# Antibody variants against the serine/threonine-protein kinase BtrW

BtrW sequence: MIMKKMPARVESLHELLTFIRAEAKKRGFSESALNRIELVAEEALVNVFVHGYAKGQGQVEVRCLVADDPSLTIEIHDTGVAFDPLSLADPDVQSDLTKRKIGGMGVFFIRKMTDRVAYRREGNSNILAMTFLNR

Starting antibody Fv: VH: EVQLVQSGAEVKKPGASVKVSCKASGYTFTSYIVHWVRQAPGQGLEWIGGIVPYVDETFYRRKFQGRVTMTADTSTSTVYMELSSLRSEDTAVYYCARSPISRPTDTYWGQGTLVTVSS VL: DVQVTQSPSSLSASVGDRVTITCRSSESLDFGGGYSSLSWYLHKPGKAPQLLIYEASNRASGVPDRFSGSGSGTDFTLTISSLQPEDFATYYCQQLRDFFLTFGQGTKVEIK

Computed backbone of the complex, before any changes:
Amino acid sequence: MIMKKMPARVESLHELLTFIRAEAKKRGFSESALNRIELVAEEALVNVFVHGYAKGQGQVEVRCLVADDPSLTIEIHDTGVAFDPLSLADPDVQSDLTKRKIGGMGVFFIRKMTDRVAYRREGNSNILAMTFLNR
Amino acid sequence: EVQLVQSGAEVKKPGASVKVSCKASGYTFTSYIVHWVRQAPGQGLEWIGGIVPYVDETFYRRKFQGRVTMTADTSTSTVYMELSSLRSEDTAVYYCARSPISRPTDTYWGQGTLVTVSS
Amino acid sequence: DVQVTQSPSSLSASVGDRVTITCRSSESLDFGGGYSSLSWYLHKPGKAPQLLIYEASNRASGVPDRFSGSGSGTDFTLTISSLQPEDFATYYCQQLRDFFLTFGQGTKVEIK
Repeated sequence: MIMKKMPARVESLHELLTFIRAEAKKRGFSESALNRIELVAEEALVNVFVHGYAKGQGQVEVRCLVADDPSLTIEIHDTGVAFDPLSLADPDVQSDLTKRKIGGMGVFFIRKMTDRVAYRREGNSNILAMTFLNR
Repeated sequence: EVQLVQSGAEVKKPGASVKVSCKASGYTFTSYIVHWVRQAPGQGLEWIGGIVPYVDETFYRRKFQGRVTMTADTSTSTVYMELSSLRSEDTAVYYCARSPISRPTDTYWGQGTLVTVSS
Repeated sequence: DVQVTQSPSSLSASVGDRVTITCRSSESLDFGGGYSSLSWYLHKPGKAPQLLIYEASNRASGVPDRFSGSGSGTDFTLTISSLQPEDFATYYCQQLRDFFLTFGQGTKVEIK
């Protein structure tokens, strides 16, 4: 397991994505897969920055978990307000722009591009786990 | 550095179609959306739509729905915008613009393509 | 559709002046964390548009400190603290919600 912890704000995004891309590259993911992994990681991190803390007053931790099979699991940990980012893709609000939130299309890509995705709350921590298979 | 190079100017008759290309070079490290924006003479900027090339997902402004098609060829790093049933009101400079999907921290623009629709 | 409206449509100013342009959205552009999905662009004839401000108040890379953005909800402001000769251009605000963009009608800043 490899991890990186940074302030939960947009200024941390490039460094966190570079970290994720580097770890996925070590696992032999193709360039198109690396772009897919980076896209969903970006959406997940932006959700933490926007929802979890007021104006970057918290931390985010990215954990890269490697199994014996050719897969990569990325966990996004935060200690912000309990928030399931997977709930943003509610189809009942799609036609009402006043109820749309930034990142709604991001959740669409997370569900579409991730082989397994799950959210859990453990104590004061939100954890989003995203698993990518290297086919 | 990212550069976007668009195809050259076109002259079309009403009712025809035009297909404008936008080729990217210097691309590194970020997932992106390519937007298409136009400016008619004496008018402001008008968004037409966008495409996310890696998943071939498109988003069209309602005004253009049914007349616009956006496609991508990832092997050549090129996106295309085709506008059909052209009218004189479609005379404009058409721009492609690339930005990150989640946050518009950087946006790169093509040089523009003049499309003239005249009888 | 979310509409954004700029004021004024044009203005005349001298080098060194403080310039303020406003943008009003038909719907809130807030998305939490104190961020808003509003950008400001500079556009000169014959050139591609240039991003100045994103998320209401963040300067894009390479943009001088004299440009600042503020506001939240439905009301946003671009300020140029001391106008320079290269700042005479048309300025657009632009909203982004779920990949759907809308530009304001533009504000032309002309030399007095």

All structures and outcomes here are computed predictions, and none has been tested by experiment.

## The heavy- and light-chain loops

The first candidate is HC Ser31Tyr + LC Gly32Val, with HC and LC marking the antibody's heavy and light chains, each numbered sequentially. Against the starting design, its predicted binding is weaker. The edits add bulk to CDR-H1 and CDR-L1, but neither design is placed reliably on BtrW, so contacts cannot explain the result. The start remains the current lead.

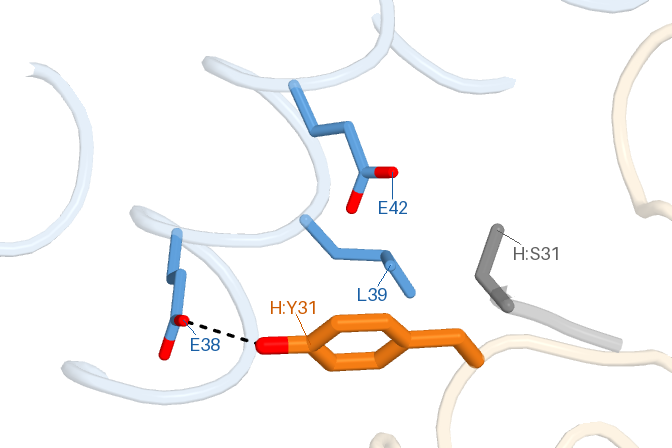
HC Ser31Tyr near BtrW Glu38, Leu39 and Glu42, with the old binder laid onto the new pose, the old side chain gray, the new one orange and target residues blue. Only one of the repeated predictions is pictured each time, with dashes for its possible hydrogen bonds; some don't hold up in repeat predictions, and the text doesn't count them.

Following HC Glu57Asn + HC Phe59Leu + LC Glu55Asp, modelled binding is reduced. CDR-H2 gives up a charge and an aromatic ring, and an acidic side chain in CDR-L2 gets shorter. Again there is no trustworthy pose to interpret, and the edits are dropped.

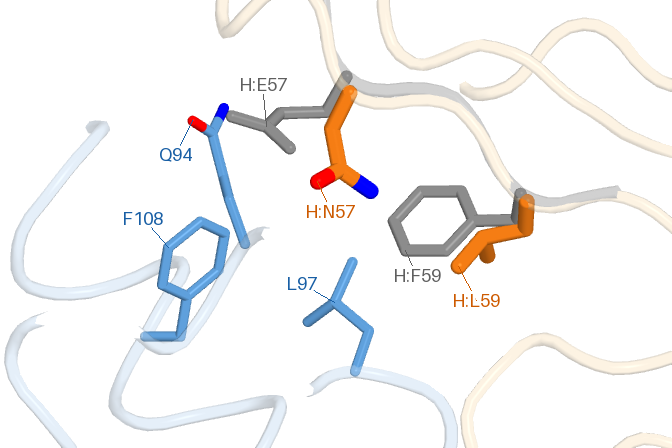
HC Glu57Asn + HC Phe59Leu with BtrW Gln94, Leu97 and Phe108, the old binder superposed on the new pose.

For HC Ile101Asn + LC Asp98Tyr + LC Phe99Met, the computed verdict is detrimental. CDR-H3 becomes more polar and CDR-L3 loses an acid, but the placement is too uncertain to assign a cause. The start is retained.

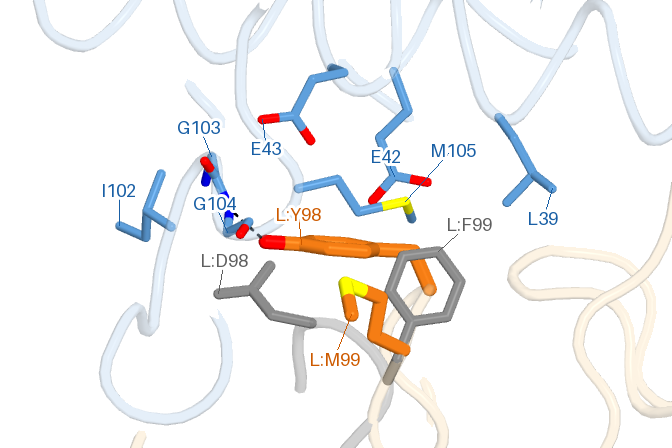
LC Asp98Tyr + LC Phe99Met near BtrW Leu39, Glu42, Glu43 and Ile102 through Met105, the old binder laid onto the new pose.

## CDR-L3 and the hydrophobic patch

The candidate carrying HC Phe29Lys + LC Phe99Tyr is predicted to outperform the start and becomes the current lead. There is now a credible pose, in which LC Tyr99 of CDR-L3 rests against Met105 and Phe109 on a BtrW helix, a reasonable home for an aromatic ring. HC Lys29 in CDR-H1 makes no consistent target contact, though it might influence its loop's shape. Either edit could be responsible.

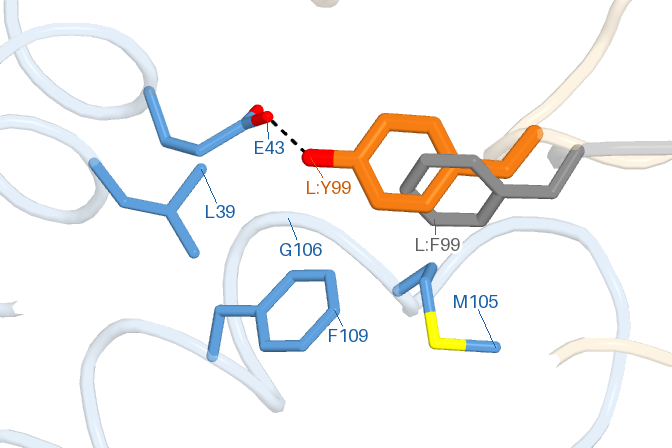
LC Phe99Tyr with BtrW Leu39, Glu43, Met105, Gly106 and Phe109.

LC Leu96Ser + LC Tyr99Pro, set against the current lead, gives far stronger predicted binding, and both edits carry forward. LC Ser96 only grazes BtrW Met105, whereas the leucine had no lasting contact. LC Pro99 keeps the tyrosine's partners and adds target Phe108.

The pose also shifts. In CDR-H2, HC Phe59 now meets target Phe108 and Lys112, and HC Val55 gains a backbone hydrogen bond with Arg36, while HC Tyr54 stops packing against Asn35. Proline may hold CDR-L3 in a shape that suits the hydrophobic patch, although the smaller serine could also permit the rearrangement.

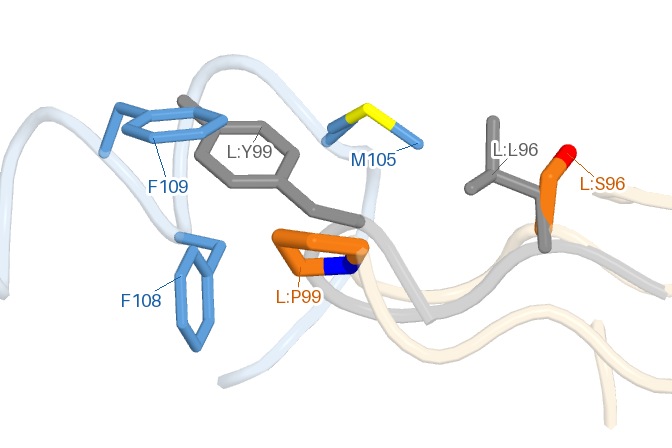
LC Leu96Ser + LC Tyr99Pro with BtrW Met105, Phe108 and Phe109, the old binder superposed on the new pose.

With HC Val52Phe + LC Asp98Phe, expected binding is greatly reduced, and the pair is discarded. In the current lead, HC Val52 of CDR-H2 contacts BtrW Phe109 and LC Asp98 contacts Phe108. Aromatic partners look attractive for those rings, yet the antibody no longer settles into a reliable pose. Perhaps there is too little room for the added bulk.

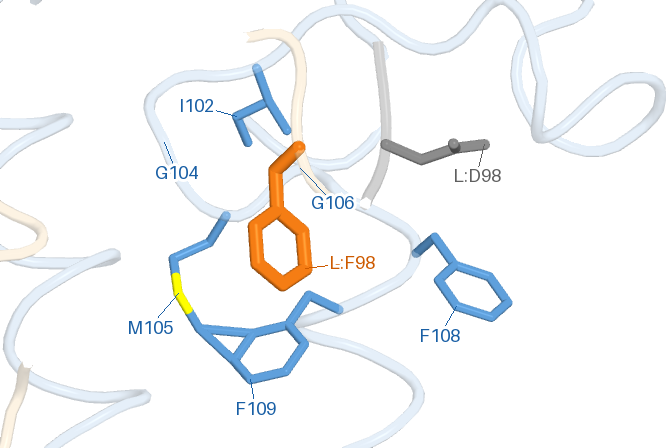
LC Asp98Phe with BtrW Ile102, Gly104, Met105, Gly106, Phe108 and Phe109.

## The heavy chain and the acidic helix

The prediction for HC Ser102Arg + LC Asp98Tyr is strongly detrimental, so the current lead stands. HC Ser102 in CDR-H3 lies against BtrW Val46; arginine keeps that contact and adds salt bridges to Glu42 and Glu43. LC Tyr98 reaches target Met105 as well as Phe108, and HC Tyr54 gains packing and a hydrogen bond with Asn35. However, HC Ile101 loses target Glu43 and Met105, and LC Pro99 also loses Met105. The larger side chains may win their contacts by displacing well-seated neighbours.

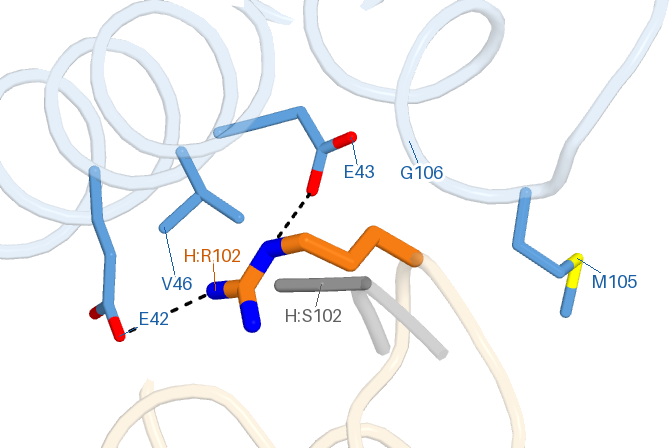
HC Ser102Arg with BtrW Glu42, Glu43, Val46, Met105 and Gly106.

Carrying HC Ser31Tyr + LC Tyr35Asn + LC Asp98Leu, the antibody is expected to underperform the current lead, and the edits go no further. HC Tyr31 trades the serine's hydrogen bond to BtrW Glu42 for one to Glu38, and lies along Asn35, Glu38 and Leu39. LC Asn35 in CDR-L1 loses the tyrosine's hold on target Val50 and His51. LC Leu98 spreads from target Phe108 onto Met105 and Phe109, just as LC Pro99 loses those two, suggesting competition for one surface. HC Phe59 also parts from target Lys112. Any of these losses could matter.

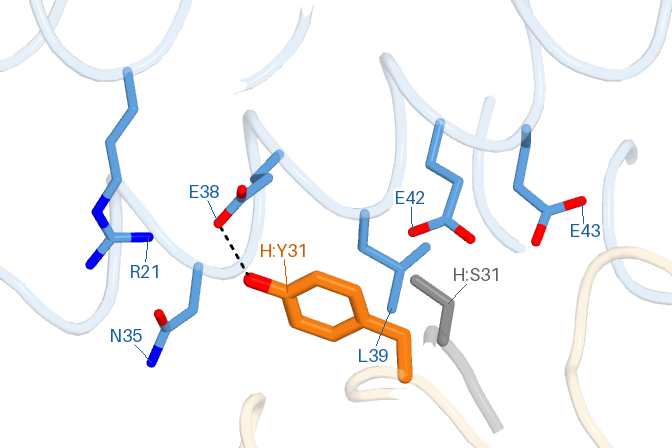
HC Ser31Tyr with BtrW Arg21, Asn35, Glu38, Leu39, Glu42 and Glu43.

HC Tyr54Lys + LC Tyr35Met + LC Arg97His, compared with the current lead, is predicted to bind more strongly and takes its place. Where HC Tyr54 made a backbone hydrogen bond with BtrW Asn35, lysine runs along Asn35, Glu38 and Leu39 and forms a salt bridge with Glu38, a natural match for this acidic helix. LC Met35 keeps target His51 but gives up Val50.

LC Arg97 only brushed target Ile102, Gly104 and Met105. Histidine instead sits against Gly103 and makes a backbone-to-backbone hydrogen bond with Gly104. Together the gains apparently outweigh two lost links to target Arg36, the HC Val55 hydrogen bond and an HC Glu57 salt bridge.

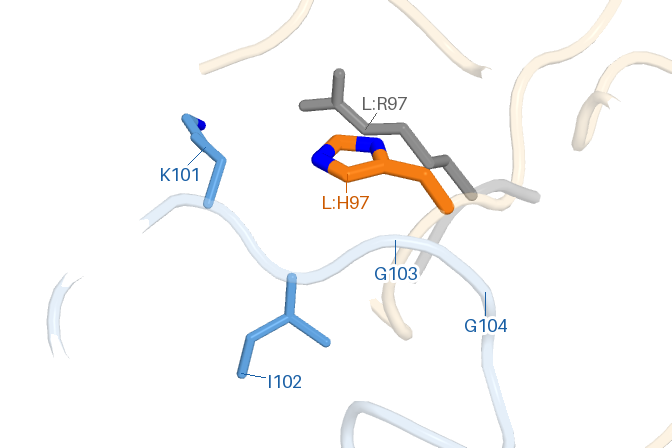
LC Arg97His beside BtrW Lys101, Ile102, Gly103 and Gly104.

## The glycine-rich target loop and CDR-H3

After LC Phe31Gly + LC His97Arg + LC Phe100Leu, computed binding is essentially unaltered, and the current lead stays. Without its ring, LC position 31 in CDR-L1 goes from covering BtrW Gly103 and Gly104 to skimming Gly103. LC Arg97 loses the backbone bond to target Gly104, and LC position 100 has no stable contact either way. The contacts would suggest a penalty, so these interactions may contribute less than they appear to.

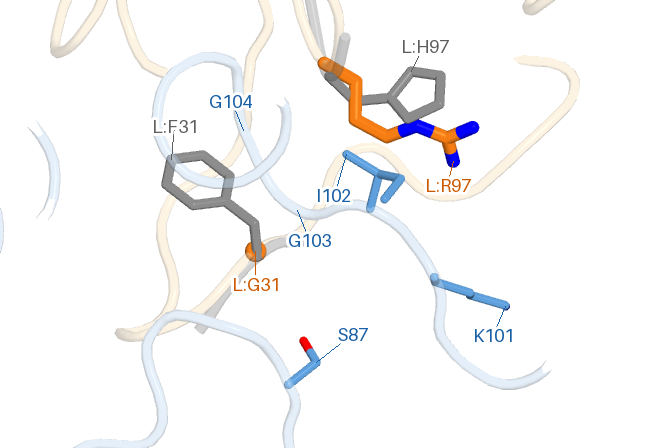
LC Phe31Gly + LC His97Arg with BtrW Ser87 and Lys101 through Gly104.

HC Glu57Gln + HC Ile101Thr + LC Gly32Ala is predicted to be largely inconsequential and is not adopted. HC Gln57 still touches BtrW Lys112 and Met113 but loses the salt bridge to the lysine. HC Thr101 keeps target Phe109, exchanges Met105 for Leu39, and hydrogen-bonds to Glu43 where isoleucine packed against it. LC Ala32 settles against target Phe83 and Pro85, on a loop the glycine scarcely reached. Gains and losses plausibly cancel.

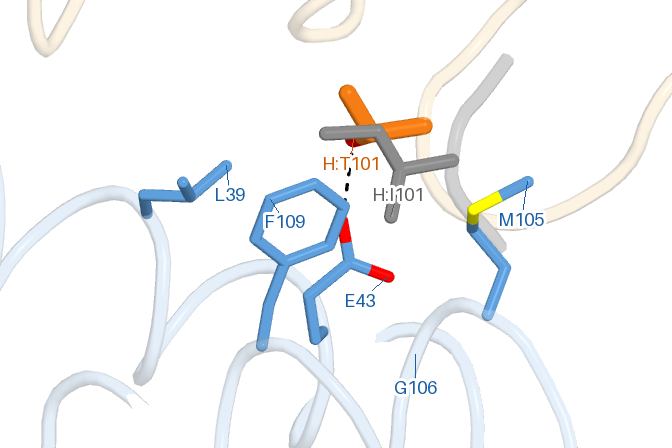
HC Ile101Thr with BtrW Leu39, Glu43, Met105, Gly106 and Phe109.

The candidate bearing HC Val52Met + HC Ser102Trp falls short of the current lead in modelled binding and is set aside. HC Met52 keeps BtrW Phe109 and adds Leu39. HC Trp102 leans on target Glu43 but loses the serine's backbone hydrogen bond to it, along with the Val46 contact. HC Ile101 loses target Met105, as it did beside HC Arg102, which suggests that bulk at this position unseats CDR-H3.

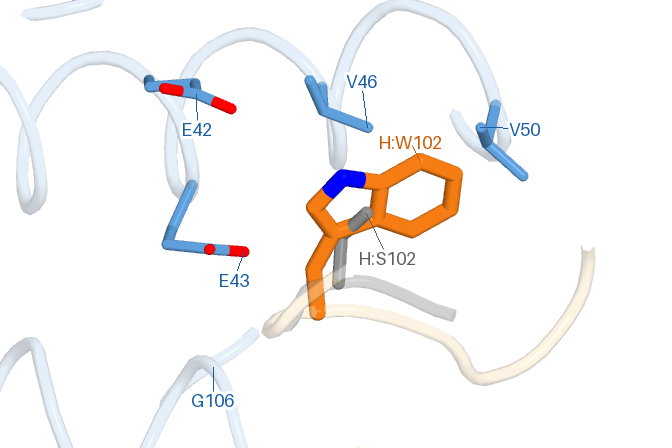
HC Ser102Trp with BtrW Glu42, Glu43, Val46, Val50 and Gly106.

HC Ile101Val + LC His97Asp is about equivalent to the current lead in predicted binding and does not replace it. The shorter HC Val101 retains BtrW Glu43 and Phe109 but misses Met105. LC Asp97 preserves the backbone bond with target Gly104 and swaps packing against Gly103 for a salt bridge to Lys101, which may compensate.

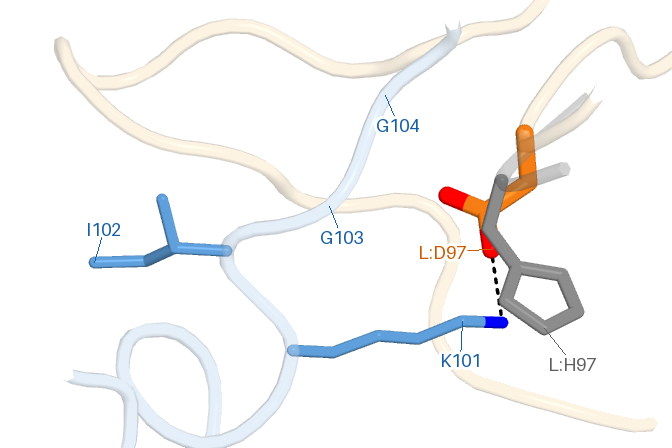
LC His97Asp beside BtrW Lys101, Ile102, Gly103 and Gly104.

## CDR-H2 and CDR-L3

Following HC Val55Leu + LC Asp98Ser + LC Pro99Lys, predicted binding is sharply reduced, and the edits are rejected. HC Leu55 adds BtrW Phe109 to the valine's contacts with Asn35, Arg36, Leu39 and Met113. LC Ser98 lets go of target Phe108, while LC Lys99 keeps Met105 and Phe108 but loses Phe109. Elsewhere, HC Glu57 and HC Phe59 lose their packing against target Lys112, and HC Ser102 leaves Val46. Replacing a rigid proline with a flexible, charged residue beside a hydrophobic patch is a plausible cause, but the three edits cannot be separated.

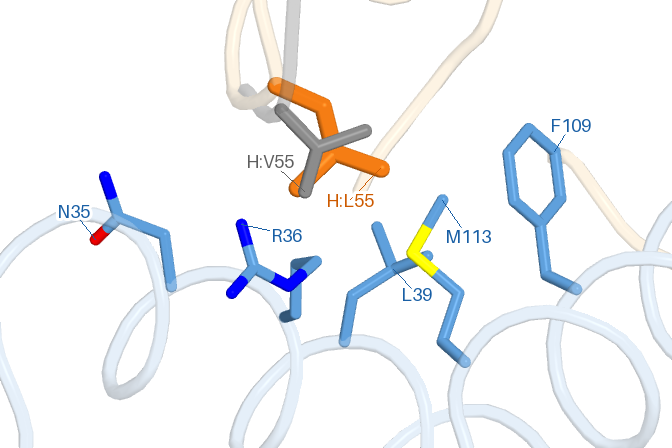
HC Val55Leu with BtrW Asn35, Arg36, Leu39, Phe109 and Met113.

## The whole interface

The best-ranked design carries HC Phe29Lys + HC Tyr54Lys + LC Tyr35Met + LC Leu96Ser + LC Arg97His + LC Phe99Pro. It has a confidently modelled interface and is predicted to bind far better than the start.

Final sequence: VH: EVQLVQSGAEVKKPGASVKVSCKASGYTKTSYIVHWVRQAPGQGLEWIGGIVPKVDETFYRRKFQGRVTMTADTSTSTVYMELSSLRSEDTAVYYCARSPISRPTDTYWGQGTLVTVSS VL: DVQVTQSPSSLSASVGDRVTITCRSSESLDFGGGMSSLSWYLHKPGKAPQLLIYEASNRASGVPDRFSGSGSGTDFTLTISSLQPEDFATYYCQQSHDPFLTFGQGTKVEIK

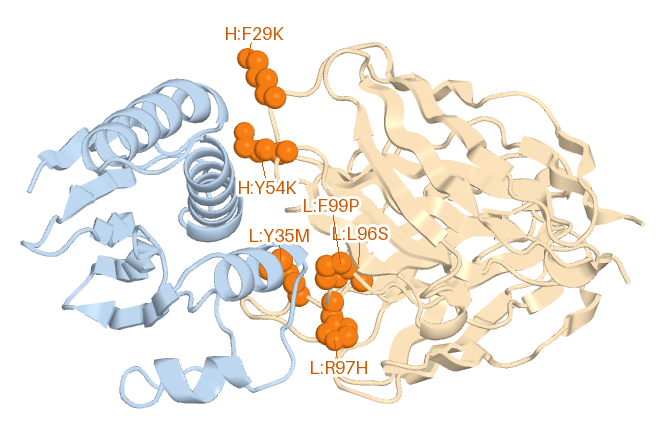
The final complex, with BtrW pale blue, the antibody pale orange and side chains that differ from the start as orange spheres.

The predictions favor close hydrophobic coverage of BtrW Met105, Phe108 and Phe109, supplied by compact LC Pro99, HC Val52 and HC Ile101 and the ring of HC Phe59. Along the acidic helix they favor HC Lys54 opposite target Glu38, with small hydrogen-bonding residues, HC Ser31 and HC Ser102, opposite Glu42 and Glu43. HC Val55 spans target Leu39 and Met113 between these surfaces.

Other positions appear more forgiving. In the combinations tried, HC position 101 accepts the other beta-branched residues, valine and threonine, and HC position 57 accepts glutamine. LC position 97, facing the glycine-rich loop, tolerates histidine, arginine or aspartate.

The predictions disfavor bulky replacements at HC positions 31, 52 and 102, lysine at LC position 99, and every tested replacement of LC Asp98, although each came with other edits. Above all, they favor preserving the packing around target Met105 and Phe109 over adding contacts with larger side chains.